The target is a PqqD family peptide modification chaperone.

Target sequence: MSKFIMRHPDLLAVPMDGDLVMMSISQGRYYGINPVGAIIWETLQTPQTMEQLYQAVVAEFAVDAETCANDVQSFITQLLDAQIVQYA

Starting nanobody, numbered sequentially: QVQLQESGGGLVQAGGSLRLSCAASGRSLVLDTMGWYRQAPGKERELVATINVRGRTNYADSVRGRFTIARDNAKNTVYLQMNSLNPEDTAVYYCNARDGFLSGELGRNYWGQGTQVTVSS

Every structure and outcome here is computed, not measured: each effect comes from comparing how well predicted interfaces score.

Q: The first parent is the starting nanobody. Its L31 touches target N34, V36, F61, V63 and D71, its V53 meets P35, V36 and F61, and its S103 pairs backbones with G32. What does L31I/V53I/S103I do?

A: It is predicted to be very damaging. The mutant cannot be placed reliably, and no single edit can be blamed.

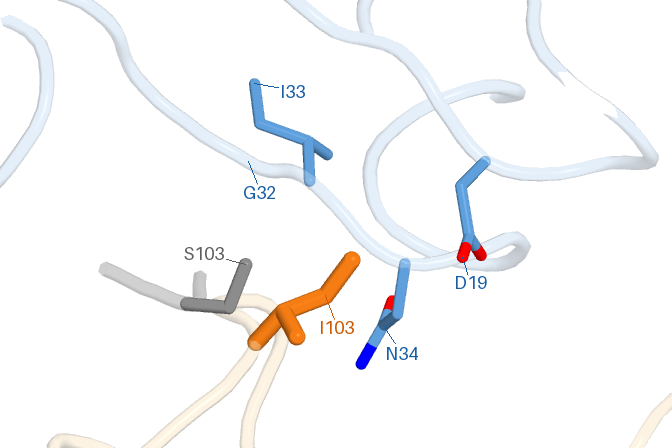
S103I near target D19, G32, I33 and N34, with the old side chain gray, the new orange and the target blue. Dashes in these pictures mark polar contacts in a single prediction; the text counts only contacts that most of the models share.

Q: Binder L106 rests on target Y31 and makes a backbone hydrogen bond to Q78. How does L106P fare?

A: The calculation strongly disfavors it. The pose becomes uncertain, perhaps because proline restricts the loop and lacks a backbone NH.

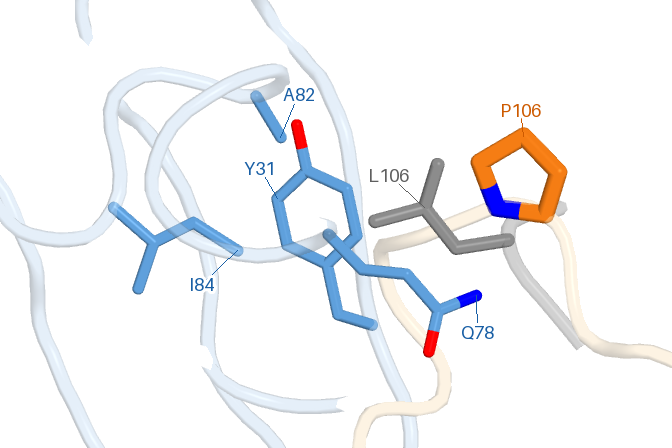
L106P overlaid on the parent's pose, near target Y31 and Q78.

Q: Binder R27 forms a salt bridge with target D71, while L31 sits against V36 and L106 against Y31. What about R27S/L31V/L106I?

A: It is expected to reduce affinity sharply. No dependable pose emerges; the lost charge or either reshaped side chain could be responsible.

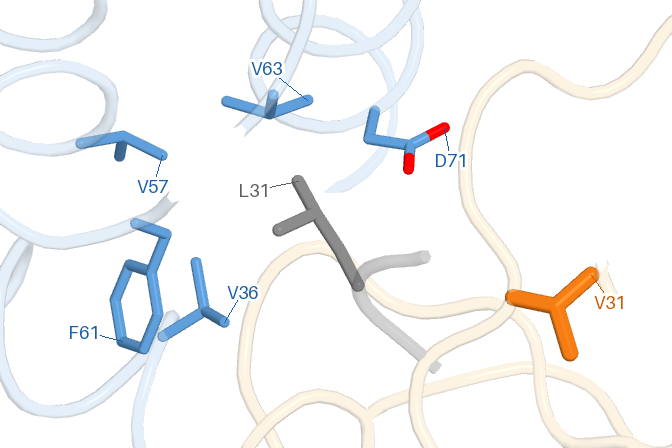
L31V overlaid on the parent's pose, near target V36, F61 and V63.

Q: Binder R54 lies against target F61 and forms a salt bridge with E60, while E105 grazes R29. What follows from R54L/E105D?

A: The mutant is inferior by the score. L54 touches only target P35, and D105 has no lasting contact. Losing the salt bridge is the likely cost.

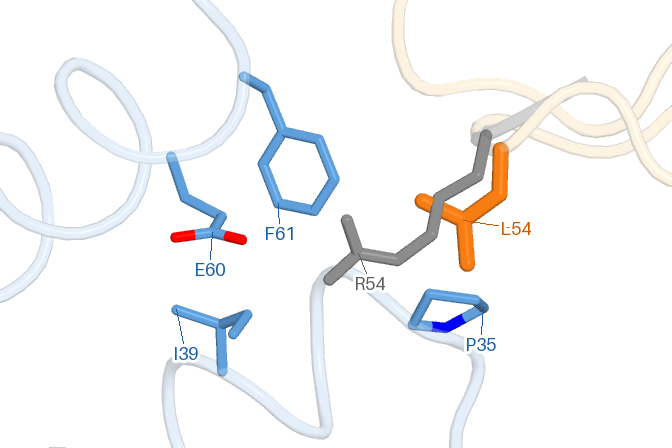
R54L near target P35, E60 and F61.

Q: Binder D32 is near the like-charged target D71. F101 pairs backbones with N34 and contacts V36, G37, I40, D71, V72 and F75. How does D32Y/F101L do?

A: It is predicted to be very harmful. With no trustworthy pose, any relief of charge repulsion cannot be separated from the loss of the ring.

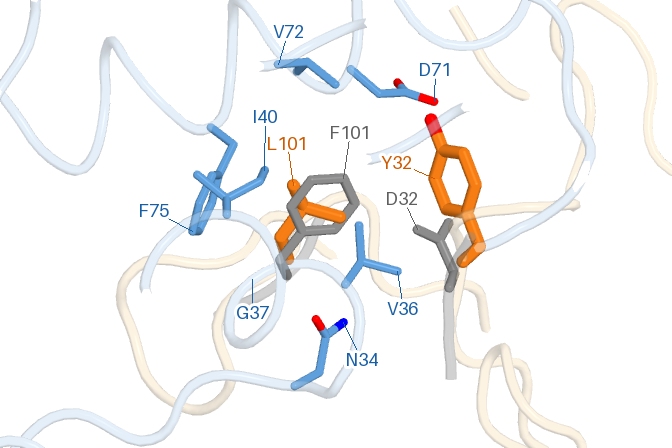
D32Y/F101L near target V36, D71 and F75.

Q: Binder G100 brushes target N34, and S103 pairs with G32. What does G100S/S103L bring?

A: A large drop in affinity is expected. The binding mode is unresolved; possibly the loop needs glycine's flexibility.

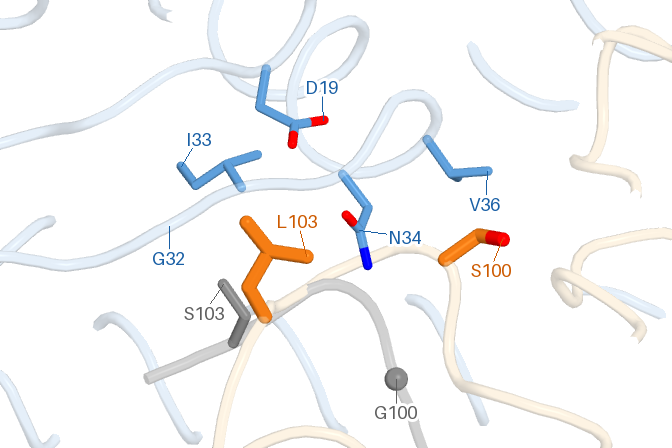
G100S/S103L near target G32, I33 and N34.

Q: Binder F101 lies among target V36, I40, V72 and F75, while S103 touches just G32. What about F101P/S103I?

A: It is predicted to be advantageous and becomes the parent. Both backbone pairings survive. P101 meets target F75, Q78 and L79, and I103 adds D19, I33 and N34. Binder L31 gains F75, and D99 and R108 gain Q78, as L102 loses its hold on both. Proline may brace the loop while isoleucine covers more surface.

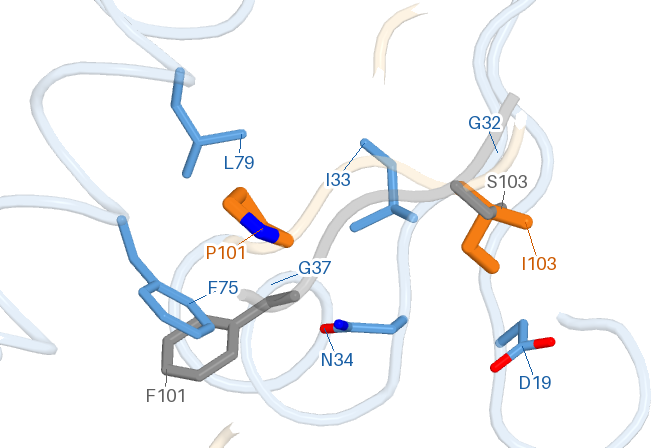
F101P/S103I near target G32, N34, F75 and L79.

Q: Binder G100 now hydrogen-bonds to target N34 through its backbone, and L106 touches Y31. How does G100H/L106A fare?

A: It is far inferior by the score, with no settled pose. Crowding at 100 and lost packing at 106 are both plausible.

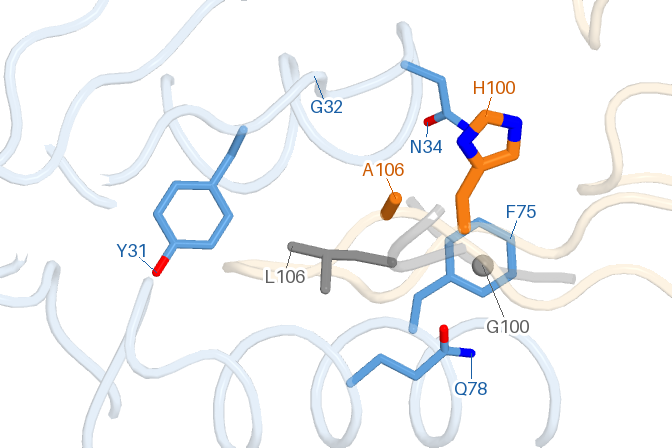
G100H/L106A overlaid on the parent's pose, near target Y31 and N34.

Q: Binder L102 only skims target G32, I33, Q78, L79, A82 and I84. What does L102F do?

A: It is expected to enhance affinity and is carried forward. F102 nestles against target Y31, I33, Q78, L79, A82 and I84. The larger ring probably fills a mostly hydrophobic hollow between strand and helix that leucine left loose.

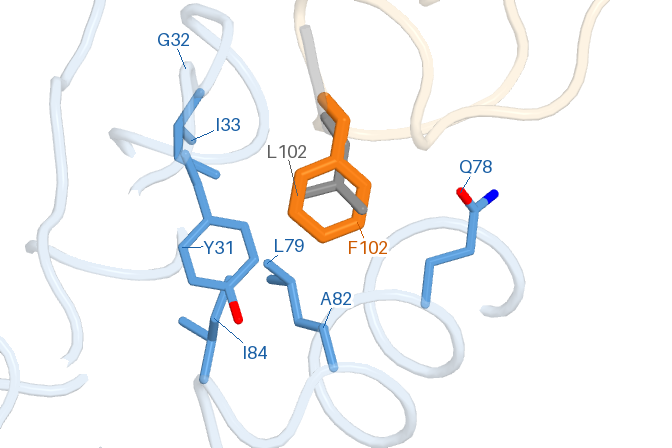
L102F near target Y31, I33, L79 and I84.

Q: Binder L29 has no lasting contact, D99 hydrogen-bonds to target S74 and Q78 near the like-charged D71, and L106 touches Y31. What comes of L29F/D99E/L106E?

A: The calculation favors it, making it the parent. E99 bonds to target S74 and Q78 while avoiding D71, and E106 keeps Y31 and adds a salt bridge with R29. Binder S28 gains a hydrogen bond to D71, while F29 makes no steady contact. Better charge matching may explain the gain, though no edit is isolated.

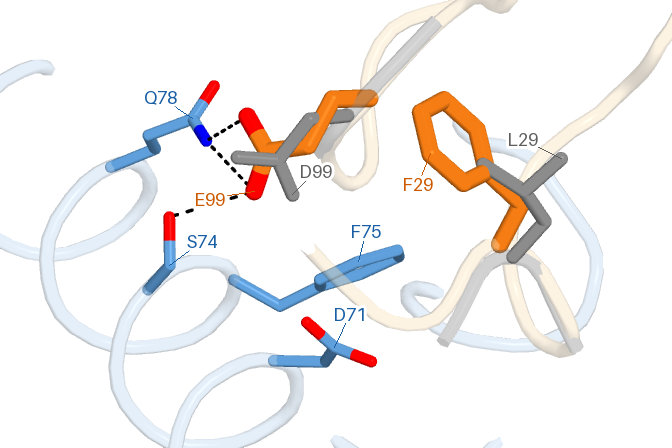
L29F/D99E near target D71, S74 and Q78.

Q: Binder L31 contacts target V36, V57, V63, C68 and F75, while I103 covers D19 and G32 to N34. How does L31F/I103Y do?

A: It is predicted to be harmful. F31 touches more of the target and Y103 hydrogen-bonds to D19, but binder R27 loses its salt bridge with D71. The added bulk may disturb the fit.

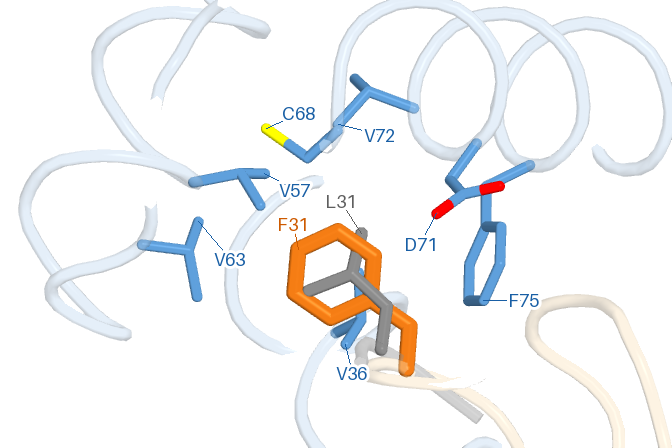
L31F near target V36, V63, D71 and F75.

Q: Binder E99 bonds to target S74 and Q78, and I103 lies along G32 to N34. What about E99Y/I103H?

A: It is expected to reduce affinity. H103 keeps isoleucine's contacts, but Y99 only grazes the target helix and binder L31 loses V63. The missing hydrogen bonds probably matter.

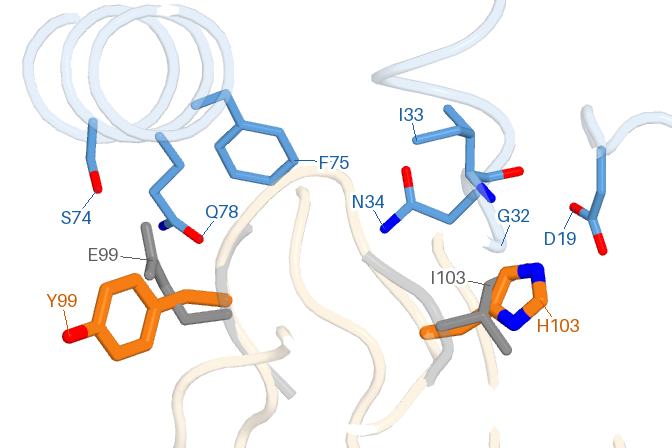
E99Y/I103H near target G32, N34, S74 and Q78.

Q: Binder R56 forms a salt bridge with target D17, G100 bonds to N34, and R108 leans on Q78. How does R56L/G100D/R108W fare?

A: It is heavily disfavored by the calculation. No pose is reliable, so the cause is unclear, though every tested replacement of G100 shares this fate.

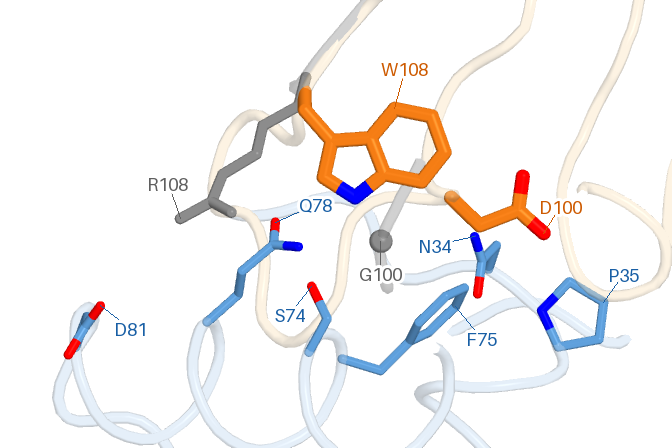
G100D/R108W overlaid on the parent's pose, near target N34 and Q78.

Q: Binder P101 pairs backbones with target N34 and touches F75, Q78 and L79. What does P101R do?

A: It is predicted to be severely damaging, leaving the placement uncertain. A long, charged side chain probably suits this largely nonpolar spot poorly.

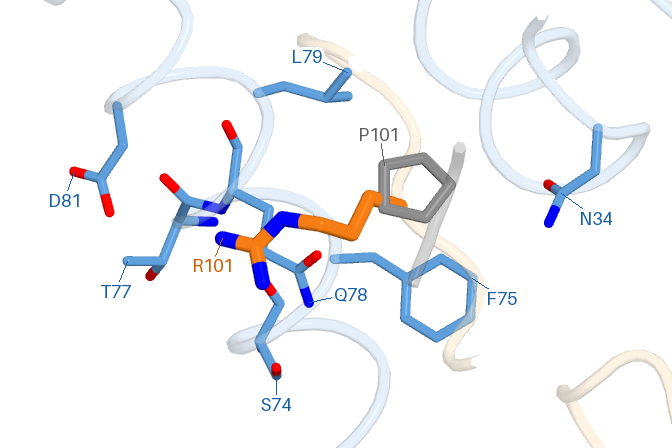
P101R overlaid on the parent's pose, near target N34, F75 and L79.

Q: With binder P101 against target F75, Q78 and L79, what about P101I?

A: It is much inferior by the score. I101 keeps the N34 pairing and reaches target V36 and G37, but binder S28 loses its bond to D71, E99 its bond to Q78, and F102 its contact with L79. Proline's shape seems to matter beyond hydrophobicity.

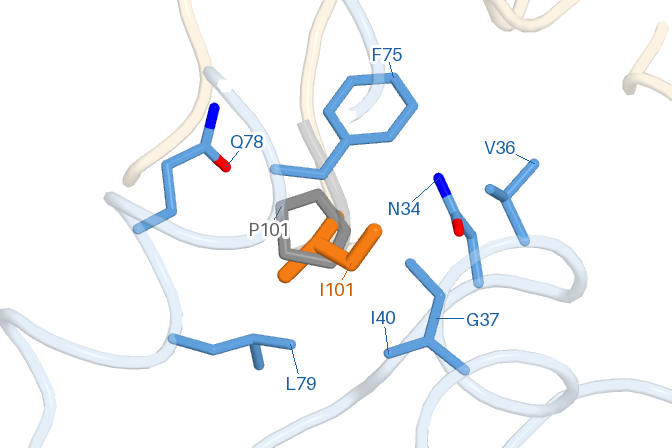
P101I near target N34, V36, F75 and L79.

Q: Binder S28 bonds to target D71, R56 pairs with D17, and F102 sits among Y31, I33, L79 and I84. What follows from S28G/R56F/F102Y?

A: Affinity is expected to fall steeply. Without a credible pose, the lost polar partners and a hydroxyl in the hollow are all suspects.

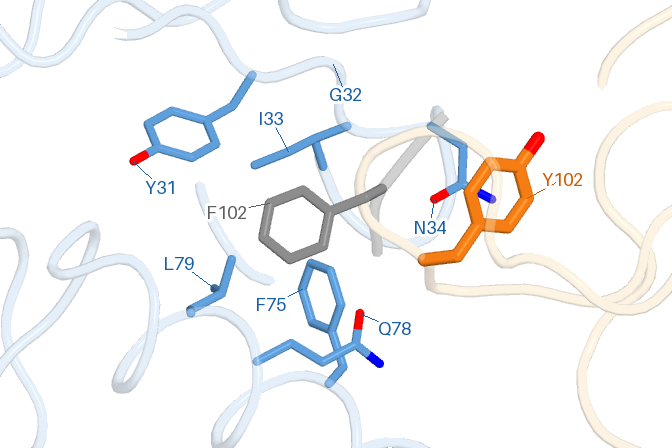
F102Y near target Y31, I33 and L79.

Q: Binder G104 brushes target G32, while E106 touches Y31 and forms a salt bridge with R29. How does G104M/E106K do?

A: It is predicted to be highly harmful. M104 adds nothing, K106 has no lasting contact, and binder S28, L31 and R108 lose contacts too. Target R29 probably repels the lysine.

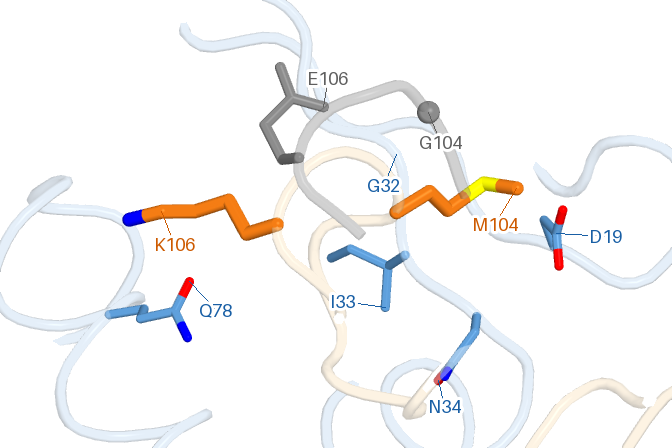
G104M/E106K near target G32, I33 and Q78, with the parent overlaid on the mutant's pose.

Q: Binder S28 bonds to target D71, P101 touches F75, Q78 and L79, and I103 covers D19 and G32 to N34. What about S28T/P101F/I103S?

A: The calculation disfavors it. T28 touches target T67 instead, F101 returns to V36, I40 and V72, and S103 hydrogen-bonds to the strand but covers less of it. Binder D32 and E99 now approach the like-charged D71. This supports the earlier F101P/S103I pairing, though S28T may contribute.

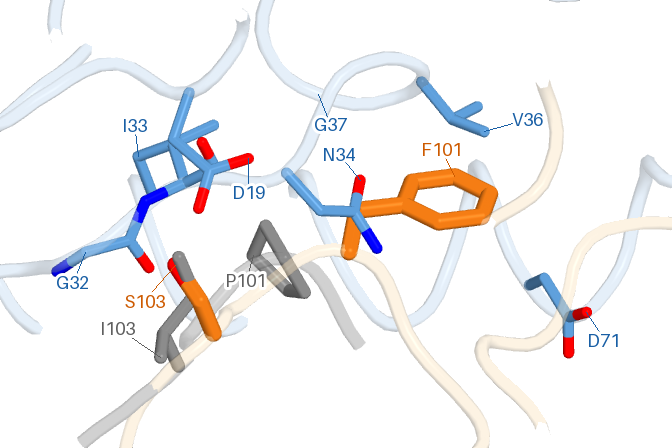
P101F/I103S near target G32, N34, V36 and D71.

The best design carries L29F/D99E/F101P/L102F/S103I/L106E and is predicted to be far superior to the start.

Final sequence: QVQLQESGGGLVQAGGSLRLSCAASGRSFVLDTMGWYRQAPGKERELVATINVRGRTNYADSVRGRFTIARDNAKNTVYLQMNSLNPEDTAVYYCNAREGPFIGEEGRNYWGQGTQVTVSS

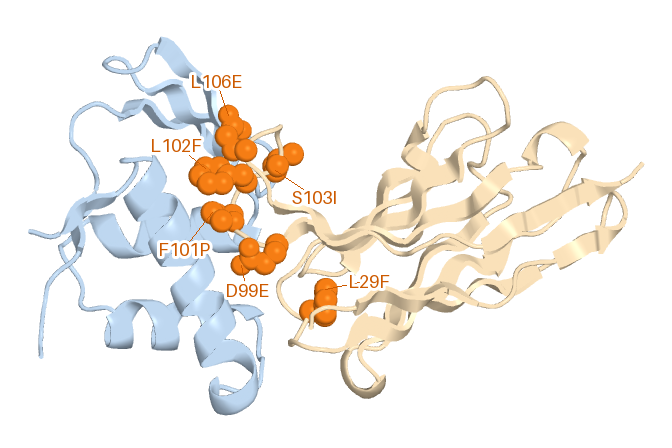
The whole final complex, with the target pale blue, the binder pale orange and the changed side chains as orange spheres.

Q: What does this target want from a binder?

A: The predictions favor a CDR3 loop whose backbone pairs with target G32 and N34. On the binder, that means a glycine at 100, a proline at 101 against target F75 and L79, a phenylalanine at 102 in the hollow beside I33 and I84, and an isoleucine at 103 along the strand. Binder L31 and V53 supply moderately sized hydrophobic side chains around target V36.

Around this core, the favored design matches polar partners: binder R27 and S28 with target D71, R54 with E60, R56 with D17, E99 with S74 and Q78, and E106 with R29. Several of these preferences rest on combined edits.

The predictions argue against arginine or isoleucine at binder 101 and proline at 106. Less directly, they discourage replacing G100, putting a positive charge near target R29, and trading salt bridges for bulk.